How does a small helical protein hold on to a surface where oily side chains lie among charged ones? Covering nonpolar groups is generally favorable, but any polar group that loses its water needs a new partner. The carboxylesterase NlhH, a bacterial enzyme, poses this problem at a site built from helices and loops.

The target sequence is: MAYRFDPELVPWIPMIGEVESDLSDIVAARVKVAELFASVETAPFPEGVTTRDVTVPGDPGVRVRVYTPRDATGGGVLYIHGGGFIIGNIEMGDGDAAAIADEIGAVVVSVDYRLAPENPFPAGLEDCYTALVWTAEHAAELGIDPARIAVAGESAGGGLSAALALLARDRGGPALCFQVLNIPELDDRLDTPSMRQFTDTPMWRTDRAEISWKYYLCGDSTVDGEDGRHYAAPARAEDLSGLPPAFVSTCEFDPLRDEGLSYAQRLLQAGVSTELHHYPGTFHGSSLVREAGVTKRMTSDLRGALKRALGGTP

The starting design, a minibinder of 67 residues, is: MNVDEMTDEEVEELIKKIIDKLAENFFIDKEGLEEYAKILEESSPNVKEEYRKLRNLSRILAGAYIM

Predicted starting complex, target first:
Amino acid sequence: MAYRFDPELVPWIPMIGEVESDLSDIVAARVKVAELFASVETAPFPEGVTTRDVTVPGDPGVRVRVYTPRDATGGGVLYIHGGGFIIGNIEMGDGDAAAIADEIGAVVVSVDYRLAPENPFPAGLEDCYTALVWTAEHAAELGIDPARIAVAGESAGGGLSAALALLARDRGGPALCFQVLNIPELDDRLDTPSMRQFTDTPMWRTDRAEISWKYYLCGDSTVDGEDGRHYAAPARAEDLSGLPPAFVSTCEFDPLRDEGLSYAQRLLQAGVSTELHHYPGTFHGSSLVREAGVTKRMTSDLRGALKRALGGTP
Amino acid sequence: MNVDEMTDEEVEELIKKIIDKLAENFFIDKEGLEEYAKILEESSPNVKEEYRKLRNLSRILAGAYIM
């Protein structure tokens, strides 16, 4: 198989292949993730960006990290990390969240949502909703215009972002002005051409998606007294009307490619303004290679769209 | 940690620590990792840029571990 990866990504692929986690032992994987990200020396936050951790009241309470920019402009971003619904943490997203706060002037609220399989769907989504409600209720204190709250996430966090938009619409909850669906995980049916084809791609592939959905969906999918499977897998939702305008991105060599492309098209068909970017030569999570020219374009496109949506100049 | 305020010698010590942690944490062939680090050193205009590339590698591998 001869995937035409972007030349600036190619040198990293062998090293990436050496470090793959064993998702069959998720407890061990999470401990290792926490240790790795605690031990990784990250760039200092941009000057003037401060953080604080808050436990949002709930049953259970939800930990969030609030990133406050030096020069807040009134936008807010609810940031939802990835990790296949089963791993990941707030610290993984510190760099991106701080950069969004600084470049856009938005207050970023990063959600430490409950993970499957210990807390299967809908636990993590409900935590994101709790954090959204809290953010809207405390918008003035946070420096956020409650009409200018976006949600943003990557991978499973992109799926949760799409799911949150659906849930907020259906509950009559706080309005979201924009949704950023960055290489999102949307479809538990695992039957798209890209999902069937990409069994051997770096980072994410068919077998890992199977494990992700198995753990996420191992509980009762009831939400508000009805079948809620479409809040776990937004691609299943029949009615996408009334959702916030969207940015959707996809990578070429990604099992999630086709479900992201399809969701973006369905949003447009439902009358939802959507910016769609597809990046040739990329693979799921390849934006971790920040020095690659394609990654710089992906980052610039995403942050530009978010800045425009929150009332800023790109 | 703000490397712009550090001496080259302090940054070189950070580089050594990152390489040791990567080898320890990821079970990567240490010889292969040291070869890669040397390539980064030779292709970097200064030691601070070499450190930033290695820090980026650490973050990439931690992220890949999740995936």

All structures and binding effects described here are computed, and none has been measured. Each mutant is made from the current lead, the best design so far, and compared with it. Substitutions always refer to the binder.

The first mutant combines p.Phe26Val in helix 1 with p.Asn56Gln and p.Ala64Leu in helix 3. The starting design cannot be placed reliably on the target, so the partners of its residues are unknown. Swap in these three and the predicted result is a weaker binder. Its placement is also uncertain, and no single substitution can be blamed.

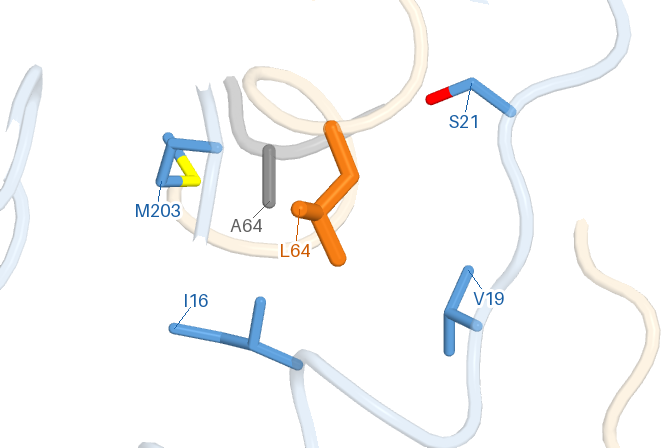
Close-up of p.Ala64Leu, with the old side chain in gray, the new one in orange, and target Ile16, Val19, Ser21 and Met203 in blue. In every panel, a dashed line is a polar contact in that particular model; some don't hold up in repeat predictions, and the text doesn't count them.

Next, p.Phe26Met, p.Leu33Glu and p.Tyr65Arg replace one bulky, largely nonpolar residue in each helix. With these substitutions, the binder is expected to bind less tightly. No dependable contacts explain this, although putting charges in place of leucine and tyrosine could disturb either the fold or the interface.

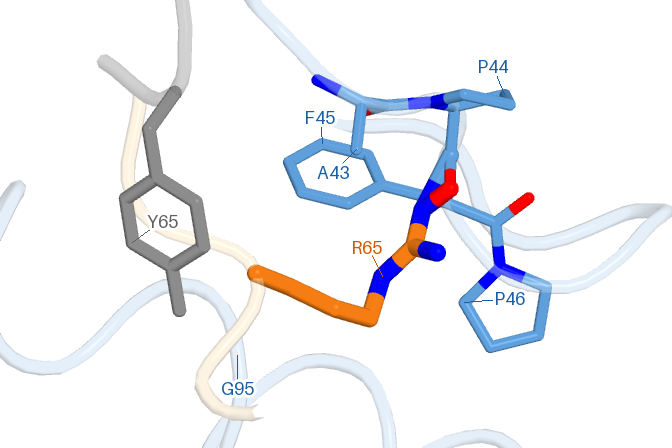
The p.Tyr65Arg site with target Ala43, Pro44, Phe45 and Pro46, the earlier binder superimposed on the new pose.

At the binder's tail, p.Met67Ile trades a flexible nonpolar side chain for a branched one. Here the takeaway is that predicted binding holds roughly steady, and the substitution is not kept. The pose remains unresolved, but the position may tolerate a change of shape if it stays hydrophobic.

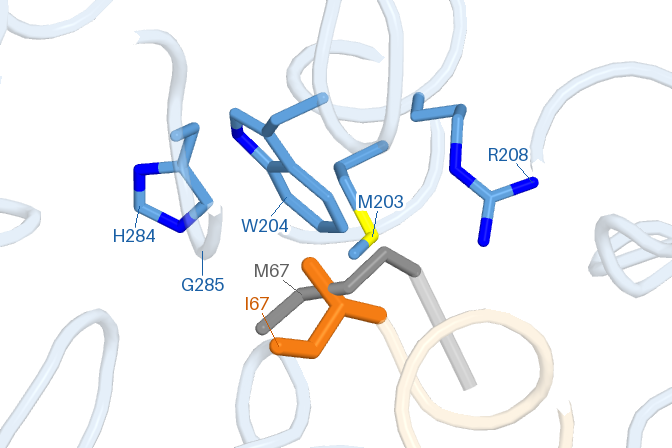
The p.Met67Ile site with target Met203, Trp204, Arg208 and His284.

Another mutant joins p.Asn25Met in helix 1 to p.Leu61His and p.Ile66Glu in helix 3. On evaluation, it is predicted to bind more weakly than the current lead. Making two hydrophobic positions polar is a plausible cause, though there is no trustworthy pose and the three effects cannot be separated.

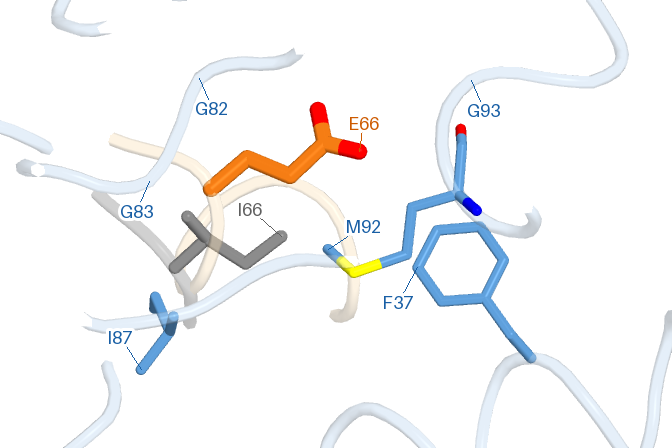
The p.Ile66Glu site with target Phe37, Ile87 and Met92, the earlier binder superimposed on the new pose.

The substitution p.Met67Asp puts a short, negatively charged side chain in place of the terminal methionine. In terms of modelled binding, this variant is impaired. Its contacts are uncertain, but the contrast with isoleucine suggests that the tail prefers nonpolar chemistry.

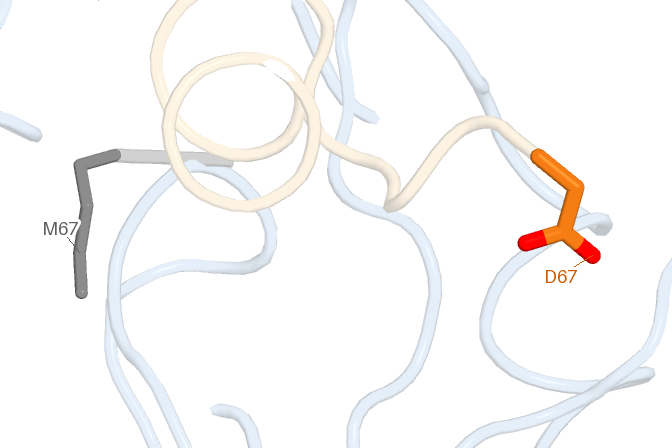
The p.Met67Asp site, with the earlier binder superimposed on the new pose.

Now p.Tyr36Gln removes an aromatic ring from helix 2, while p.Lys53Arg and p.Leu57Lys alter helix 3. When binding is computed, the result is approximate parity with the current lead, which stays in place. This mutant does have a defined pose: binder Lys57 rests against target Trp12 and Met15, while binder Gln36 and Arg53 find no lasting partner. The hydrocarbon stem of lysine may partly stand in for leucine.

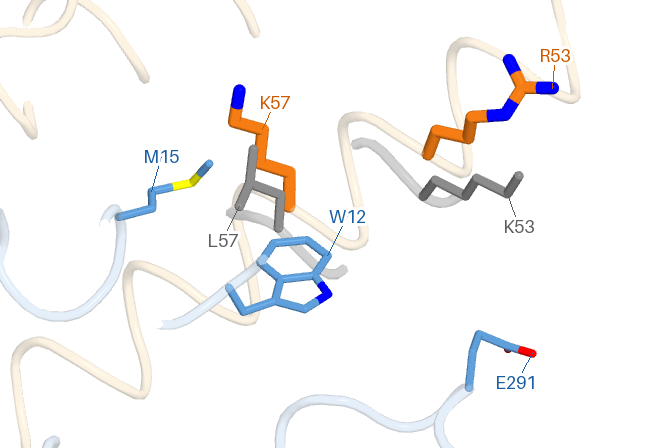
The p.Leu57Lys and p.Lys53Arg sites with target Trp12, Met15 and Glu291.

Taken alone, p.Ala64Leu enlarges a methyl side chain in helix 3. Swap it in and the design ends up a weaker binder in the prediction. No reliable pose emerges, so a lack of room is only a possibility, but this substitution may have contributed to the first mutant's loss.

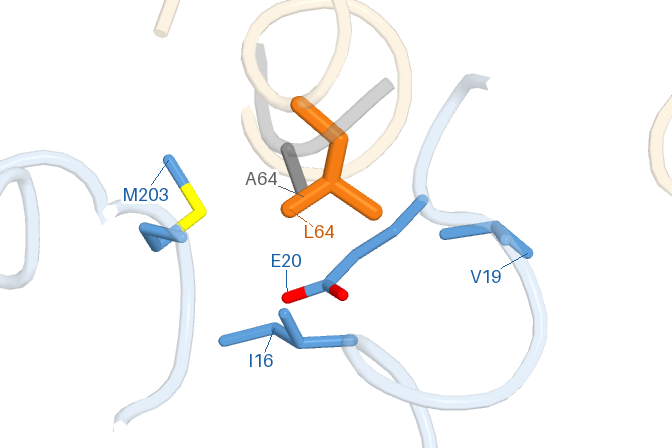
The p.Ala64Leu site with target Ile16, Val19, Glu20 and Met203.

In the same helix, p.Arg55His exchanges a long cation for a compact, mostly neutral ring. With it, the binder is expected to bind about as tightly, and the lead is unchanged. The placement is still unclear, but the arginine's charge seems dispensable in this background.

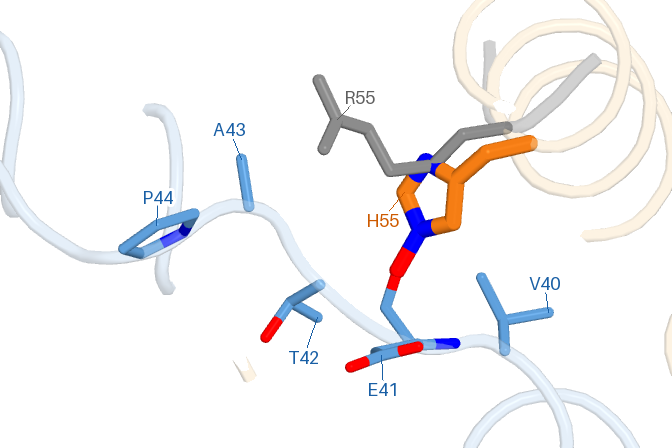
The p.Arg55His site with target Val40, Glu41 and Thr42.

The substitution p.Arg55Pro replaces that arginine with a residue whose side chain closes onto the backbone. The takeaway this time is that predicted binding deteriorates. Without credible contacts, the likeliest explanation is structural: proline lacks the amide hydrogen that a helix uses, whereas histidine retains it.

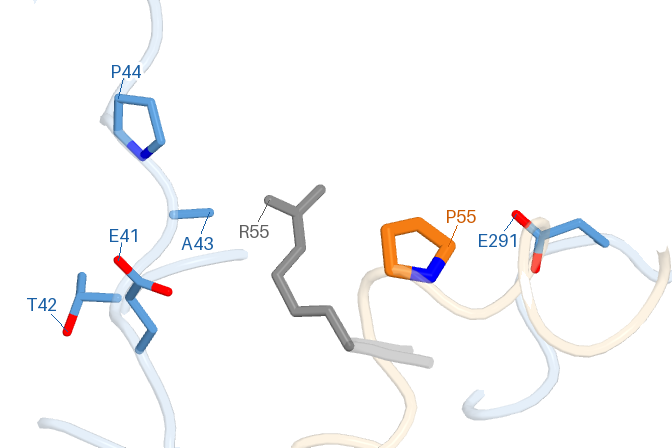
The p.Arg55Pro site with target Glu41, Pro44 and Glu291.

The next mutant combines p.Arg55Ile with two conservative changes in helix 3, p.Ile60Met and p.Ile66Leu. Once evaluated, it is predicted to bind about as strongly as the current lead and is not carried forward. Its pose is undetermined, but the result fits the idea that position 55 accepts varied residues that preserve the helix.

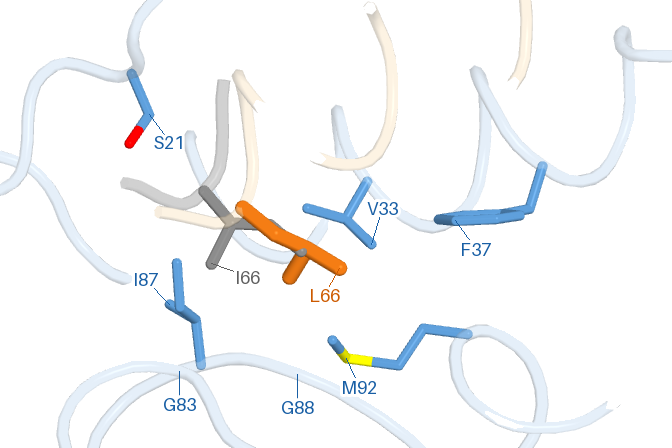
The p.Ile66Leu site with target Val33, Phe37, Ile87 and Met92.

On its own, p.Asn56Gln lengthens an amide side chain by one methylene group. As far as predicted binding goes, the variant is improved, and it becomes the current lead. The complex now has a well-defined arrangement, with binder Gln56 lying against target Trp12. The extra reach may help it meet the indole ring, a benefit apparently masked by the other substitutions in the first mutant.

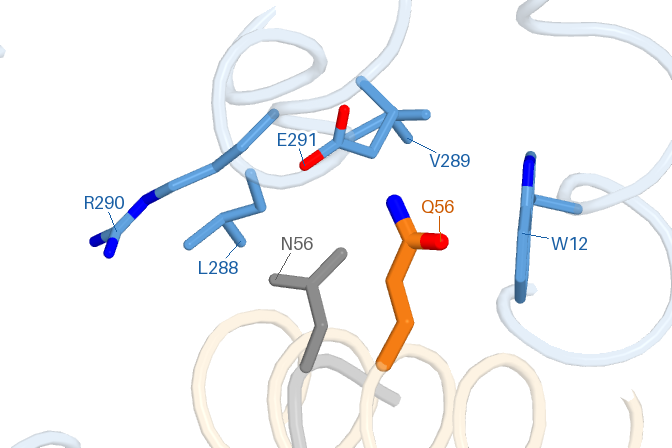
The p.Asn56Gln site with target Trp12, Leu288, Val289 and Arg290.

In helix 2, p.Gly32Lys adds a side chain where glycine makes no persistent contact with the target. Binding is computed again, and the result is a gain over the current lead, so the lysine is kept. Binder Lys32 forms a salt bridge with target Glu18. This charge pairing probably helps, and replacing flexible glycine may also steady the helix.

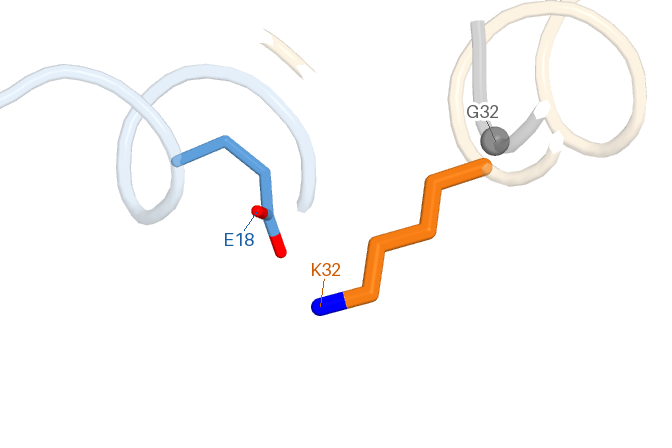
The p.Gly32Lys site with target Glu18.

The substitution p.Ala64Ile changes an alanine that, in the current lead, sits against target Met203. Swap in isoleucine and the modelled binder ends up far weaker, so alanine stays. The mutant can no longer be positioned with confidence. Since leucine also loses here, the likely lesson is that the helix approaches the target too closely to accommodate a large branched side chain.

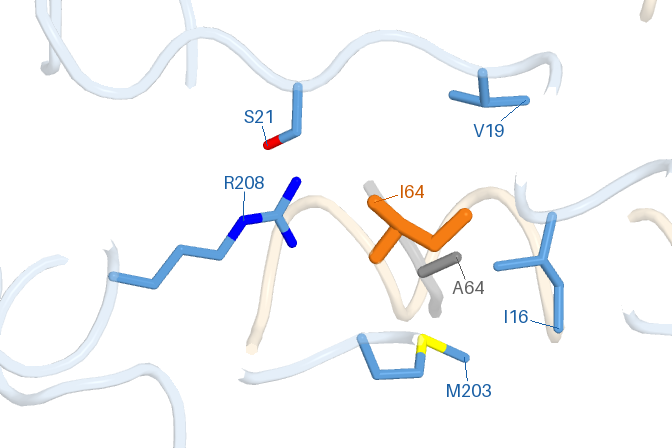
The p.Ala64Ile site with target Ile16, Val19, Met203 and Arg208.

Next, p.Ser58His replaces a serine in helix 3 that only grazes target Val40. With histidine, the binder is expected to bind more tightly, and this mutant becomes the current lead. Binder His58 nestles against target Ser39 and Val40 and hydrogen-bonds to that serine. The ring plausibly spans a gap while offering a polar partner to the target's hydroxyl-bearing residue.

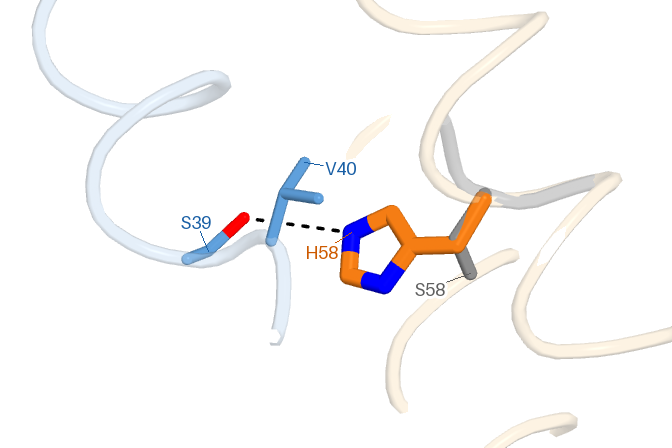
The p.Ser58His site with target Ser39 and Val40.

Three substitutions in helix 3 come together in p.Arg55Ala, p.Gln56Asn and p.Arg59Glu. Beforehand, binder Arg55 forms a salt bridge with target Glu41, and binder Gln56 touches target Trp12. Binder Arg59 contacts target Val40 and hydrogen-bonds to the backbone of target Leu288, but also lies against the similarly charged target Arg290. The takeaway for this trio is that predicted binding improves, and all three are carried forward.

Binder Glu59 now forms a salt bridge with target Arg290, and the restored Asn56 hydrogen-bonds to the target backbone at Leu288 and Arg290. Binder Ala55 has no stable partner. Elsewhere, binder Lys53 pairs with target Glu291, binder Met1 meets target Glu41, and binder His58 trades packing against target Ser39 for Leu36. Turning repulsion into attraction is an appealing explanation, but no mutant isolates it. Nor does the result show that asparagine now beats glutamine, as its neighbors have changed too.

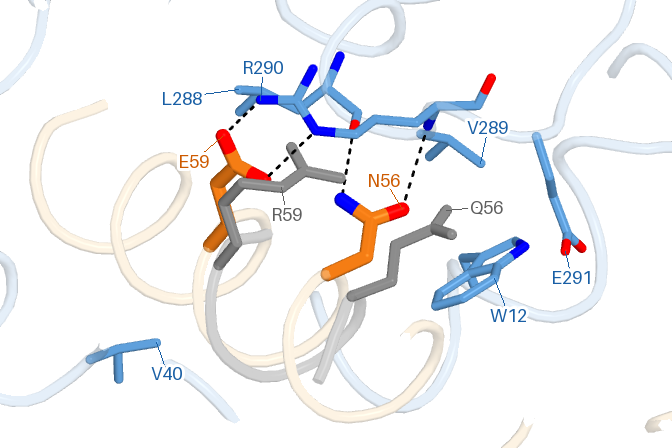
The p.Gln56Asn and p.Arg59Glu sites with target Trp12, Val40, Leu288 and Arg290.

The pair p.Asn25Asp and p.Phe27Tyr alters helix 1 and the following loop. Binder Asn25 touches target Leu36, hydrogen-bonds to target Ser39 and has a backbone hydrogen bond with target Lys32, which binder Phe27 merely brushes. On evaluation, this mutant is predicted to bind more strongly than the current lead and replaces it.

Binder Asp25 keeps those contacts except the bond to Ser39, and binder Tyr27 remains peripheral, so the local contacts do not explain the gain. Farther away, binder Tyr36 gains packing and a hydrogen bond with target Glu18, and binder Leu40 reaches target Met15. Meanwhile, binder His58 and Leu61 lose touch with target Leu36 and Met15, respectively. A small shift in how the binder sits may be responsible.

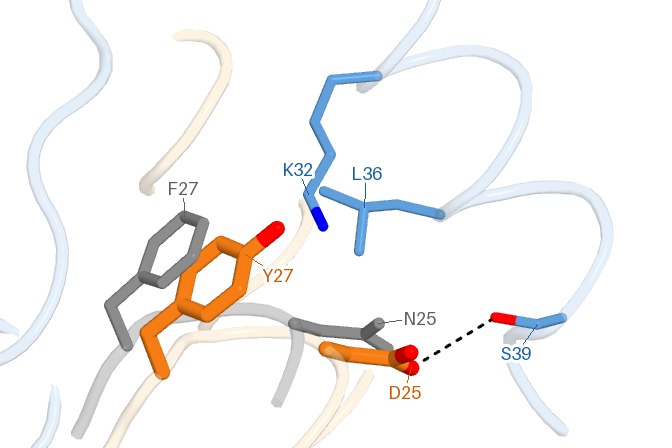
The p.Asn25Asp and p.Phe27Tyr sites with target Lys32, Leu36 and Ser39.

This last mutant is the best design overall, with a confidently modelled interface and far better predicted binding than the start. It carries p.Asn25Asp, p.Phe27Tyr, p.Gly32Lys, p.Arg55Ala, p.Ser58His and p.Arg59Glu, while position 56 is back to asparagine.

Its sequence is: MNVDEMTDEEVEELIKKIIDKLAEDFYIDKEKLEEYAKILEESSPNVKEEYRKLANLHEILAGAYIM

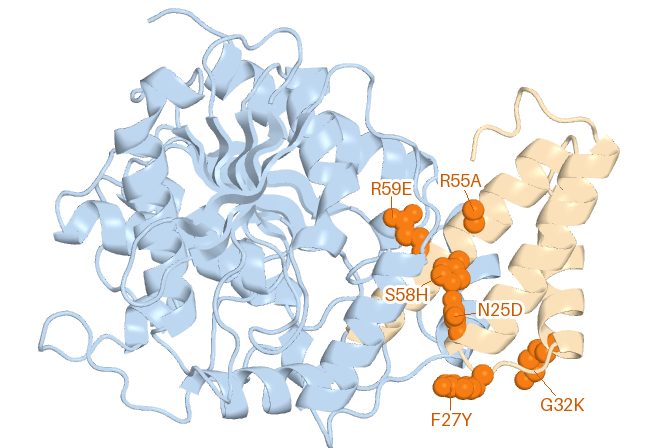
The final complex, with the target in pale blue, the binder in pale orange, and side chains that differ from the start as orange spheres.

For this target, the predictions favor a largely hydrophobic face on helix 3. Binder Leu57 and Ile60 cover target Trp12 and its neighbors, binder Tyr65 lies across target Val19, Val33 and Leu36, and binder Ile66 meets target Phe37, Ile87 and Met92. Position 67, beside target Met203 and Trp204, does better with methionine or isoleucine than with aspartate, and position 64 favors small alanine.

Around that face, they favor complementary polar groups: binder Lys32 and Tyr36 for target Glu18, a histidine at 58 beside target Val40, an amide at 56, and binder Glu59 and Lys53 opposite target Arg290 and Glu291. Among these, only positions 32, 56 and 58 have support from single substitutions. The predictions argue against bulk at 64, proline at 55 and an acidic side chain at 67, and more tentatively against a positive charge facing target Arg290 or polar replacements at 61, 65 and 66.